The target is a Cro/C1-type helix-turn-helix domain from Peptostreptococcaceae, possibly one part of a larger protein. Its binding site is a mostly hydrophobic surface formed by helices and their adjoining loops.

Target sequence: MNLNLLKRTRMYKGYQQYEVADGIGLTRQTYNYKENGKSSFNIDELTRIVLFLNLTFNEVNEIFFDNVISK

Starting nanobody (VHH): DVQLVESGGGLVQPGGSLRLSCAASGFTGDAFMMGWFRQAPGKEREFIGAILVLVGRIYYAVSEKGRFTISRDNSKNTLYLQMNSLRPEDTAVYYCAALDVSPRGTSGSLQVYWGQGTLVTVSS

The predicted pose of the binder on its target:
């Protein structure tokens, strides 16, 4: 997955890390570590991120499938 | 080891329907996401849609919505693509993909798994 794009997408949607952390049931510190690649998200946390950020089709493709999709 | 096996491809007339299947095996739990892709001759691979496995939310390419339906059988760990009103432009190799945490000691990041593909030909 593209963590830098996840970070930029969060910021574009107007969320601070602590807001996403609260929304998905993580501490701010834990979310910061995972978003910066110091530890990994599990599938439950990733599912909650997709729902909390209300990710679009294009965002899902770019963040999770590493832009495997050519246009 | 994780395997994805597509089936259900074949020759169909314009206006016809096909249902593709993707049988998943070797996962120790649920995948994070599963999806369908296609690649027409001479073209780049195209994302059709995906399902967020734990909650069942489905994402579709805008151009494909209304003709194609993604579904999943949780009990069989099988992803489906129902294709209706098929056109010659739908001719492609169709691929299944899955995202899961790698069980083989990768850094705990998501791993993308691909099937071998199934050919769909829409022609008179």
């Amino acid at each position: 997955m593209n963590l830098n794009l996840l970070k930029r997408t969060r910021m574009y949607k107007g969320y601070q890390q602590y807001e996403v952390a609260d929304g998905i049931g993580l501490t701010r510190q834990t979310y910061n570590y995972k978003e910066n690649g110091k530890s990994s998200f599990n599938i439950d946390e990733l599912t909650r991120i997709v729902l909390f950020l209300n990710l679009t089709f294009n965002e899902v493709n770019e963040i999770f499938f590493d832009n495997v999709i050519s246009k | 080891d994780v395997q994805l096996v597509e089936s259900g491809g074949g020759l169909v007339q314009p206006g016809g329907s096909l249902r593709l299947s993707c049988a998943a095996s070797g996962f120790t739990g649920d995948a994070f996401m599963m999806g369908w892709f296609r690649q027409a001759p001479g073209k780049e691979r195209e994302f059709i849609g995906a399902i967020l496995v734990l909650v069942g939310r489905i994402y579709y390419a805008v151009s494909e919505k209304g003709r194609f339906t993604i579904s999943r059988d949780n009990s069989k760990n099988t992803l489906y693509l129902q294709m209706n009103s098929l056109r010659p432009e739908d001719t492609a190799v169709y691929y299944c993909a899955a995202l899961d945490v790698s069980p083989r000691g990768t850094s705990g990041s998501l791993q993308v798994y691909w099937g071998q593909g199934t050919l769909v030909t829409v022609s008179s």

Numbering is sequential along each chain and follows no antibody scheme. All structures and binding effects described here come from computation and would have to be checked by experiment.

In the starting complex, binder Phe32 in CDR1 rests against target Ile43, Leu46, Val50 and Phe64. CDR2 covers target Thr47, Val50 and Leu51, the framework meets target Phe57 and Phe65, and CDR3 reaches target Ser40, Phe64 and Phe65. Each design is made from the running best, initially this nanobody, and compared with it.

Design 1 is L54K+G108A. Leu54 in CDR2 lies against target Ile43, and the backbone of Gly108 in CDR3 hydrogen-bonds to target Ser40. Predicted binding is essentially unchanged, and the pair is not kept. Both contacts survive, and Lys54 adds a salt bridge to target Asp44, perhaps too exposed to water to contribute much.

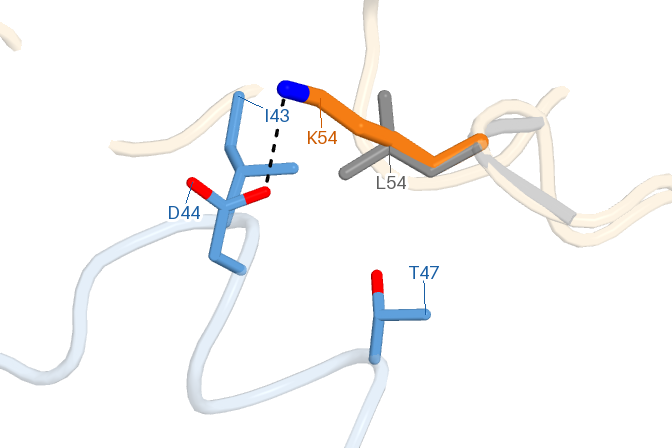
L54K, with the old side chain in gray, the new one in orange, and target Ile43, Asp44 and Thr47 in blue. Throughout, dashed lines are the polar contacts of just the one model drawn; the text follows the consensus of the predictions, so the two can differ.

Design 2, F32I+S109D, replaces the ring that meets target Ile43, Leu46, Val50 and Phe64, along with a CDR3 serine that grazes target Ser40. It is predicted to impair binding severely. No reliable bound arrangement emerges. A short, branched isoleucine may fill the ring's space poorly, although the aspartate could also contribute.

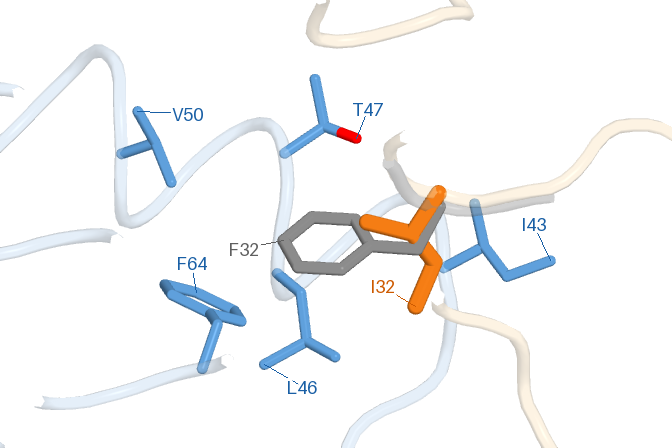
F32I among target Ile43, Leu46, Val50 and Phe64.

Design 3 is Y59R+L99Q+S107N. Tyr59 in CDR2 covers target Val50, Thr56, Phe57 and Val60. In CDR3, Leu99 contacts target Phe64 and Phe65, and the Ser107 backbone bonds to target Ser40. The result is expected to be a much weaker binder. Arg59 and Gln99 hydrogen-bond to the backbones of target Leu55 and Phe64, respectively, and Gln99 still meets Phe65. However, the tyrosine's packing and the Ser107 bond disappear, while binder Phe32 loses target Val50 and binder Val55 loses target Leu51. The polar bonds probably fail to repay the lost hydrophobic contact.

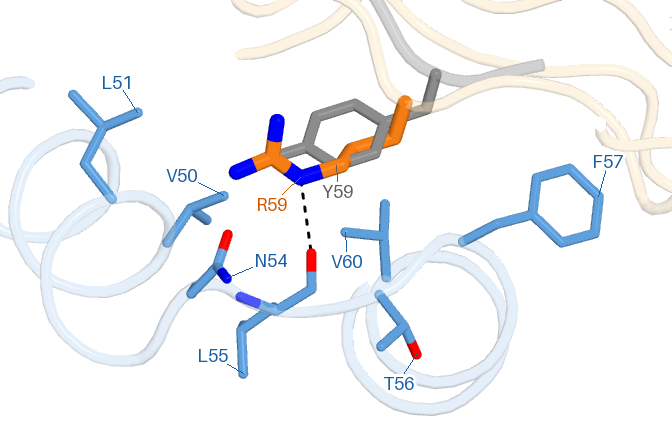
Y59R near target Val50, Leu55, Phe57 and Val60.

Design 4, Y59L+V101L, alters the same tyrosine and a CDR3 valine at the margin of target Ile43. It is expected neither to help nor to hurt, so the running best stands. Leu59 retains only target Val60, Leu101 gains target Asn42 and Ile43, and binder Leu52 loses target Thr47. These gains and losses may cancel.

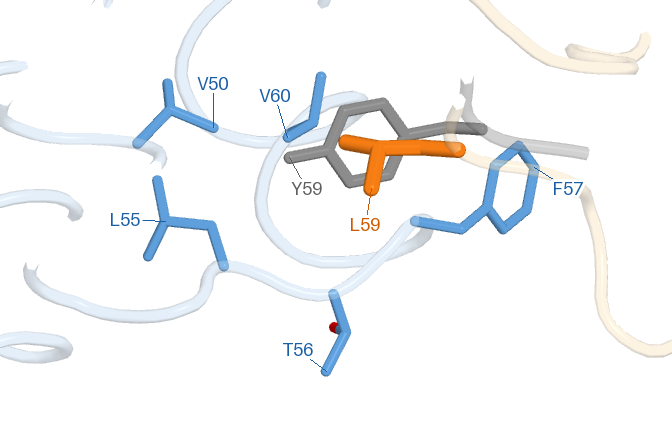
Y59L beside target Val50, Phe57 and Val60.

In design 5, F32M+S109Y, the substitutions fall on the ring between target Ile43, Leu46, Val50 and Phe64 and the serine near target Ser40. Together they are predicted to weaken binding. Met32 keeps the ring's partners except Val50, and Tyr109 makes no lasting contact. Flexible methionine seems only a partial substitute for phenylalanine.

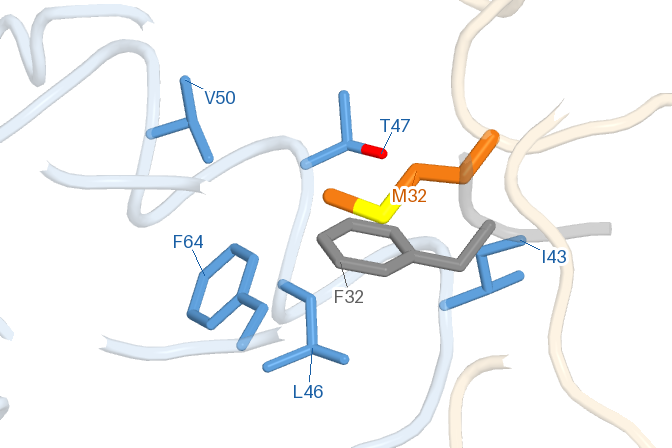
F32M with target Ile43, Leu46, Val50 and Phe64.

Design 6 is L52W+A97V. Leu52 in CDR2 sits on target Thr47, Val50 and Leu51, while Ala97 in CDR3 just reaches target Phe65. The pair is expected to hurt greatly, and the nanobody can no longer be placed with confidence. Both side chains grow, so crowding at either position is plausible.

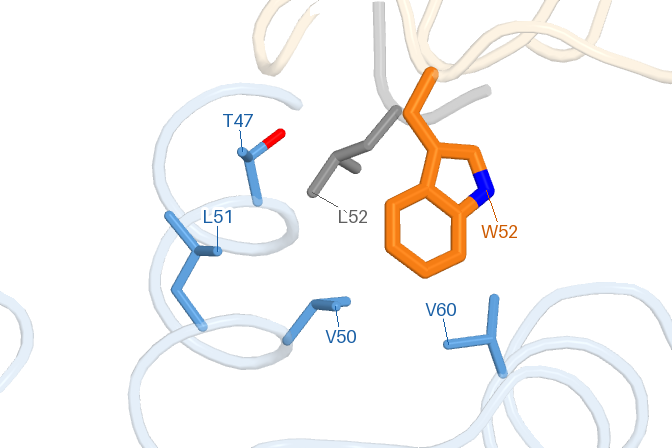
L52W against target Thr47, Val50 and Leu51.

Design 7, F32M+Y59F+S109L, changes both rings that touch target Val50, plus the serine beside target Ser40. This combination is predicted to impair binding. Met32 again lacks the Val50 contact, Phe59 keeps the tyrosine's partners except target Thr56, and Leu109 finds no stable partner. The resemblance to design 5 points toward F32M without isolating it.

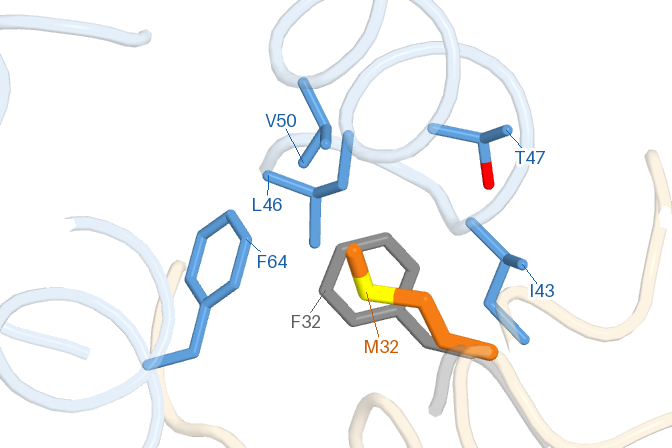
F32M facing target Ile43, Leu46, Val50 and Phe64.

Design 8, F32T+G108R, replaces the ring in the hydrophobic patch around target Leu46 and the glycine bonded to target Ser40. A far weaker binder is expected. The model yields no dependable complex. Small, polar threonine would probably leave the patch poorly covered, and any effect of the arginine cannot be separated from this.

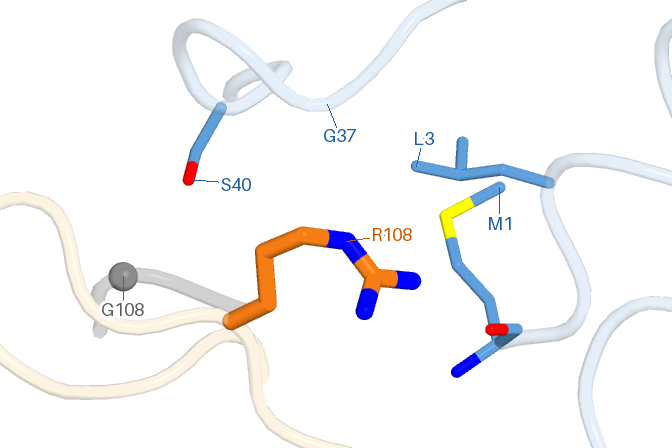
G108R overlaid on the running best's pose, near target Met1, Leu3, Gly37 and Ser40.

Design 9, L99I+S107R+G108Y, lies entirely in CDR3, where Leu99 meets target Phe64 and Phe65 and the other residues bond through their backbones to target Ser40. Predicted binding stays about level, and nothing is carried forward. Ile99 holds both phenylalanines, Arg107 loses its contact, and Tyr108 keeps its bond while also leaning on Ser40. This stretch appears tolerant when position 99 stays hydrophobic.

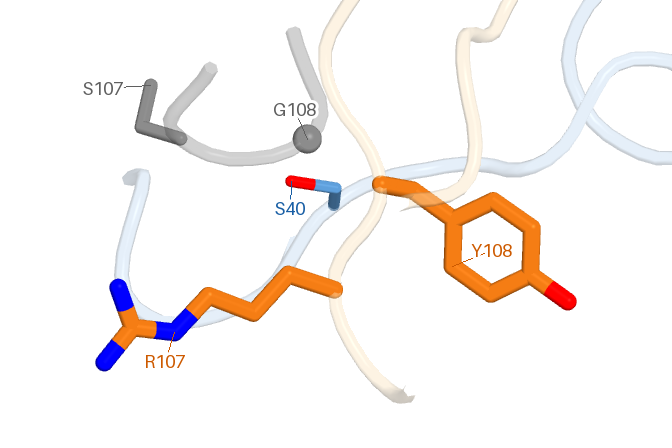
G108Y and S107R beside target Ser40.

Design 10 is D100G+V112L, at CDR3 residues that only skim target Ile43 and Phe64, respectively. It is predicted to improve binding and becomes the running best. Leu112 now rests on target Phe65, while Gly100 has no persistent contact. Binder Tyr59 loses target Val50, binder Leu110 loses target Met1, and the bond from binder Gly108 to target Ser40 disappears. Better coverage of Phe65 may outweigh these losses, though removing the aspartate could also let the loop settle more favorably.

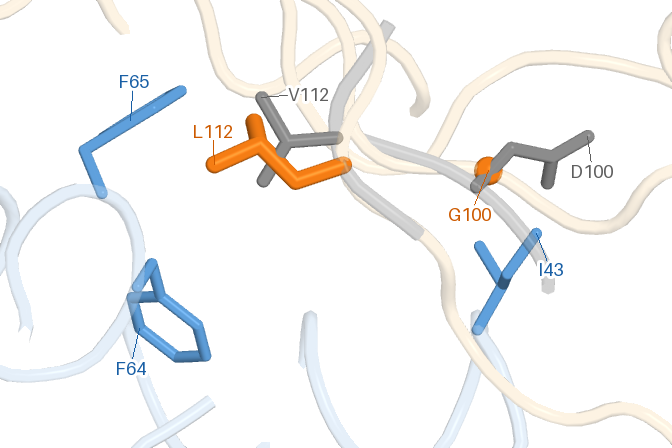
V112L and D100G with target Ile43, Phe64 and Phe65.

Design 11 adds L52S+S109Y to this new background, changing the leucine on target Thr47, Val50 and Leu51 and the serine near target Ser40. The substitutions are predicted to weaken binding sharply, leaving no trustworthy pose. Together with design 6, this suggests that position 52 needs a medium-sized hydrophobic residue, although neither design changes it alone.

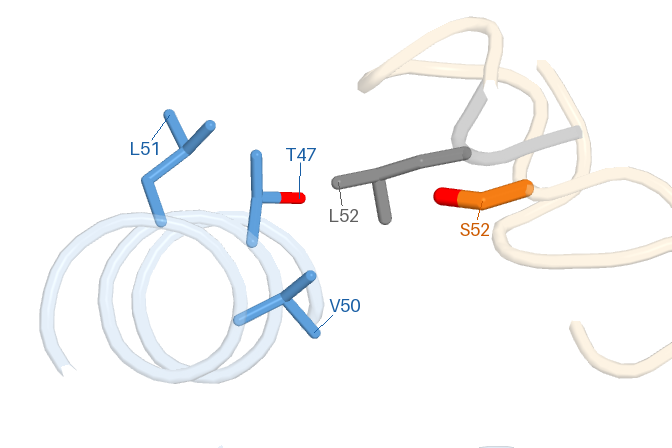
L52S next to target Thr47, Val50 and Leu51.

Design 12 is A31I+F32E, both in CDR1. Ala31 brushes target Ile43, and Phe32 in the running best contacts target Ile43, Leu46, Thr47, Val50 and Phe64. The change is expected to hurt badly. No convincing complex forms in the model, plausibly because burying a charged glutamate among nonpolar side chains is costly.

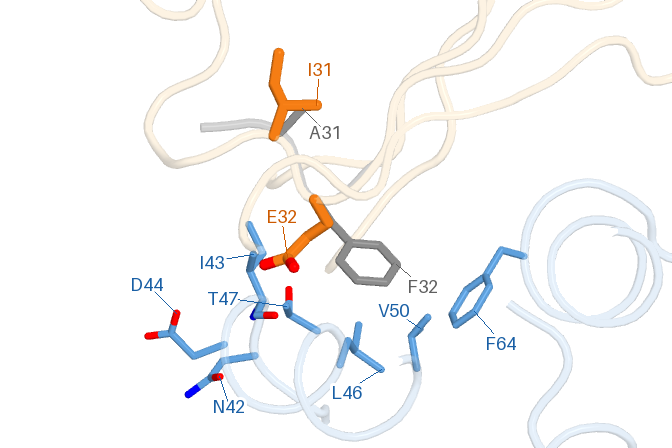
F32E and A31I overlaid on the running best's pose, with target Ile43, Leu46, Val50 and Phe64.

Design 13, S109L+L112Y, changes the serine bordering target Ser40 and the leucine on target Phe65. It is expected to be a weaker binder. Leu109 remains peripheral, while Tyr112 trades Phe65 for packing and a hydrogen bond to the backbone at target Phe64. Binder Leu99 also loses Phe65, although binder Leu110 regains target Met1. The larger, more polar tyrosine may fit less well beside Phe65.

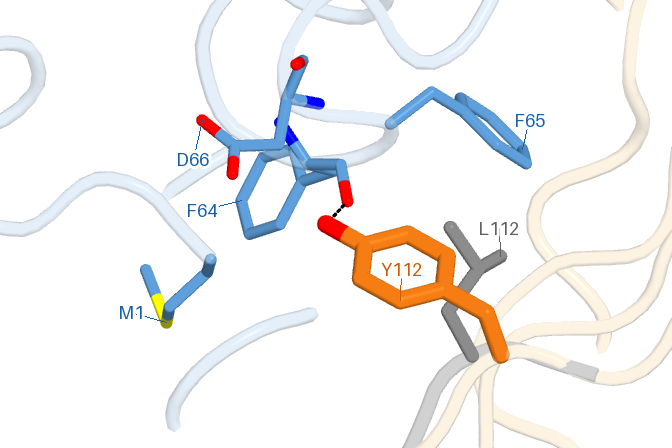
L112Y near target Met1, Phe64, Phe65 and Asp66.

Design 14 is A50L+L110Q+L112I. Ala50 in CDR2 and Leu112 both touch target Phe65, and Leu110 in CDR3 lies on target Ile43 and Leu46. The set is predicted to impair binding. Leu50 and Ile112 retain Phe65, with Leu50 adding target Phe57, but Gln110 shifts to target Met1 and Phe64. Framework Phe37 and Phe47 gain target Ile69, and Phe47 gives up target Asn61 and Phe65. Either polarity at position 110 or a framework shift caused by the bulkier Leu50 could be responsible.

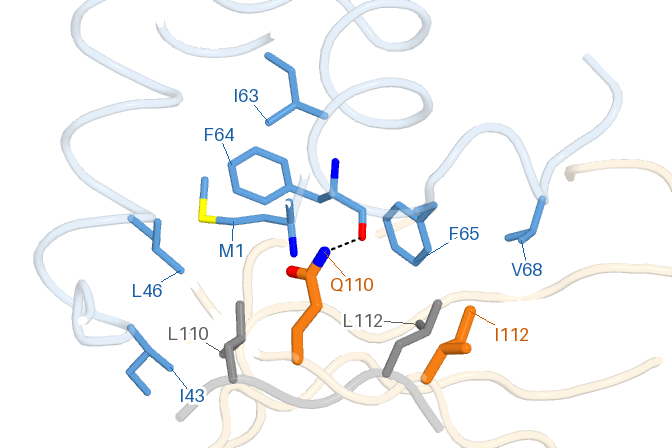
L110Q and L112I with target Met1, Ile43, Leu46, Phe64 and Phe65.

Design 15, F32Y+A50T+S109T, alters the ring in the patch around target Leu46, the alanine on target Phe65 and the serine by target Ser40. It is predicted to weaken binding greatly, and its placement on the target is uncertain. The tyrosine hydroxyl may lack room or a partner, and Thr50 also brings a polar group to a nonpolar contact.

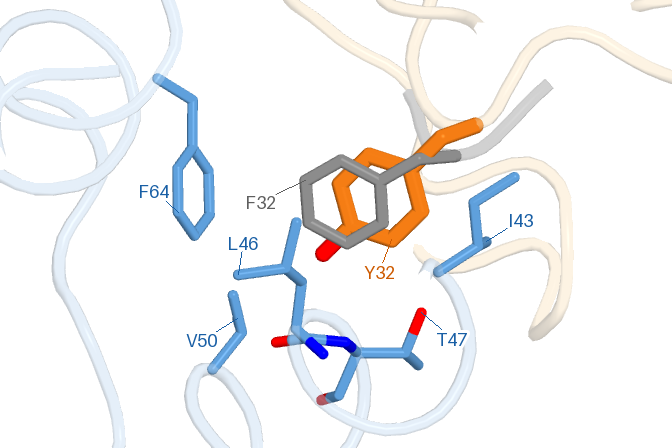
F32Y among target Ile43, Leu46, Thr47, Val50 and Phe64.

Design 16, F32W+L54A+S109T, changes that same ring and serine together with Leu54, which now touches target Ile43 and Asp44. These substitutions are expected to hurt. Trp32 preserves most of the ring's packing and hydrogen-bonds to target Thr47 and the Ile43 backbone. However, Ala54 loses contact, binder Leu52 and Val55 leave target Thr47, and Thr109 stays marginal. The larger ring may displace CDR2, or the shortened residue 54 may account for the loss.

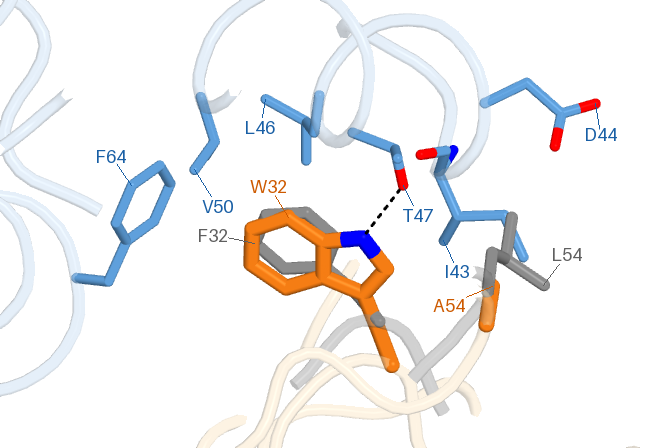
F32W and L54A with target Ile43, Asp44, Thr47 and Phe64.

Design 17 is D30E+F32V+L54V. All three positions border target Ile43, Asp30 in CDR1 only faintly and Phe32 and Leu54 through direct packing. The design is expected to be a much weaker binder, with no well-defined complex. Like isoleucine and threonine, valine at position 32 branches near the backbone and probably falls short of the patch, though the other substitutions may add to the effect.

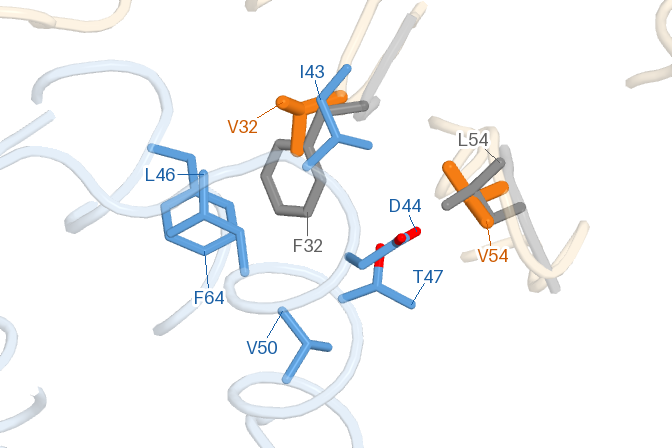
F32V and L54V beside target Ile43, Asp44, Leu46 and Val50.

Design 18 is Y59L+A97G. In the running best, Tyr59 contacts target Phe57 and Val60, and Ala97 contacts target Phe65. Little change in binding is predicted, and the pair is not adopted. Leu59 keeps only Val60, and Gly97 has no consistent partner. As in design 4, a smaller hydrophobic residue seems adequate at position 59.

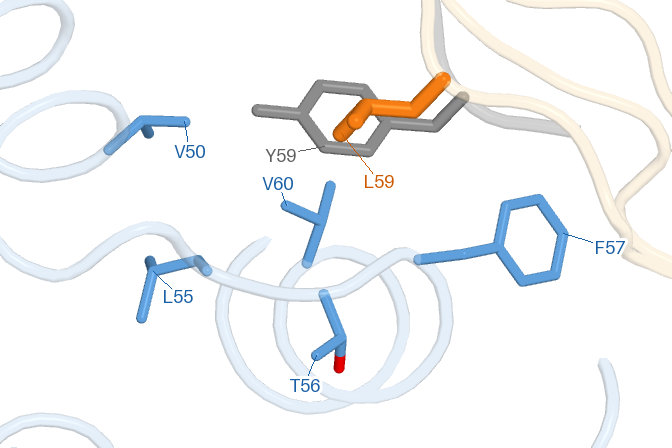
Y59L near target Thr56, Phe57 and Val60.

Design 19 is M33I+I58T+S109E. Met33 in CDR1 spans target Val50, Val60 and Phe65, Ile58 in CDR2 has no regular target contact, and Ser109 grazes target Ser40. The combination is predicted to strengthen binding greatly and becomes the running best. Ile33 touches only Phe65, Thr58 remains off the interface, and Glu109 stays at its edge. Binder Leu52 loses target Leu51, and binder Leu99 loses target Phe65. The contacts do not explain the gain, and no single substitution can be credited.

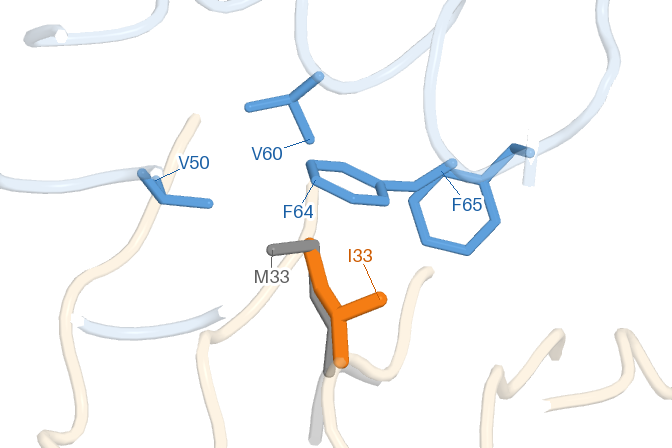
M33I with target Val50, Val60, Phe64 and Phe65.

Design 19 is the best overall, carrying M33I+I58T+D100G+S109E+V112L. It is expected to be a much stronger binder than the starting nanobody, and its interface is modelled with confidence.

Final sequence: DVQLVESGGGLVQPGGSLRLSCAASGFTGDAFIMGWFRQAPGKEREFIGAILVLVGRTYYAVSEKGRFTISRDNSKNTLYLQMNSLRPEDTAVYYCAALGVSPRGTSGELQLYWGQGTLVTVSS

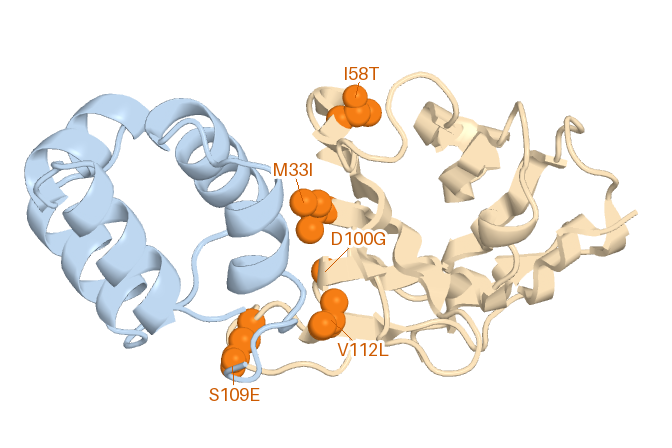
The final complex, with the target in pale blue, the binder in pale orange, and side chains that differ from the start as orange spheres.

For this target, the predictions favor closely fitted hydrophobic side chains. Binder position 32 does best as phenylalanine, set against target Ile43, Leu46, Thr47, Val50 and Phe64. Every design replacing it is predicted to bind more weakly, although each carries other substitutions too. Leucine is likewise favored at binder position 52, over target Val50. Target Phe65 is best surrounded by nonpolar residues, here binder Ile33, Phe37, Phe47, Ala50, Ala97 and Leu112. Binder position 59 accepts tyrosine or leucine, position 99 accepts leucine or isoleucine, and Leu110 covers target Leu46. The substitutions D100G+V112L and M33I+I58T+S109E are supported only as groups.

The predictions disfavor designs with small, branched or charged residues at binder position 32, large size changes at 52, tyrosine at 32 or 112, or strongly polar replacements at 59, 99 and 110. Added hydrogen bonds do not appear to make up for disturbed packing, and neither the salt bridge to target Asp44 nor the bonds to target Ser40 seem necessary.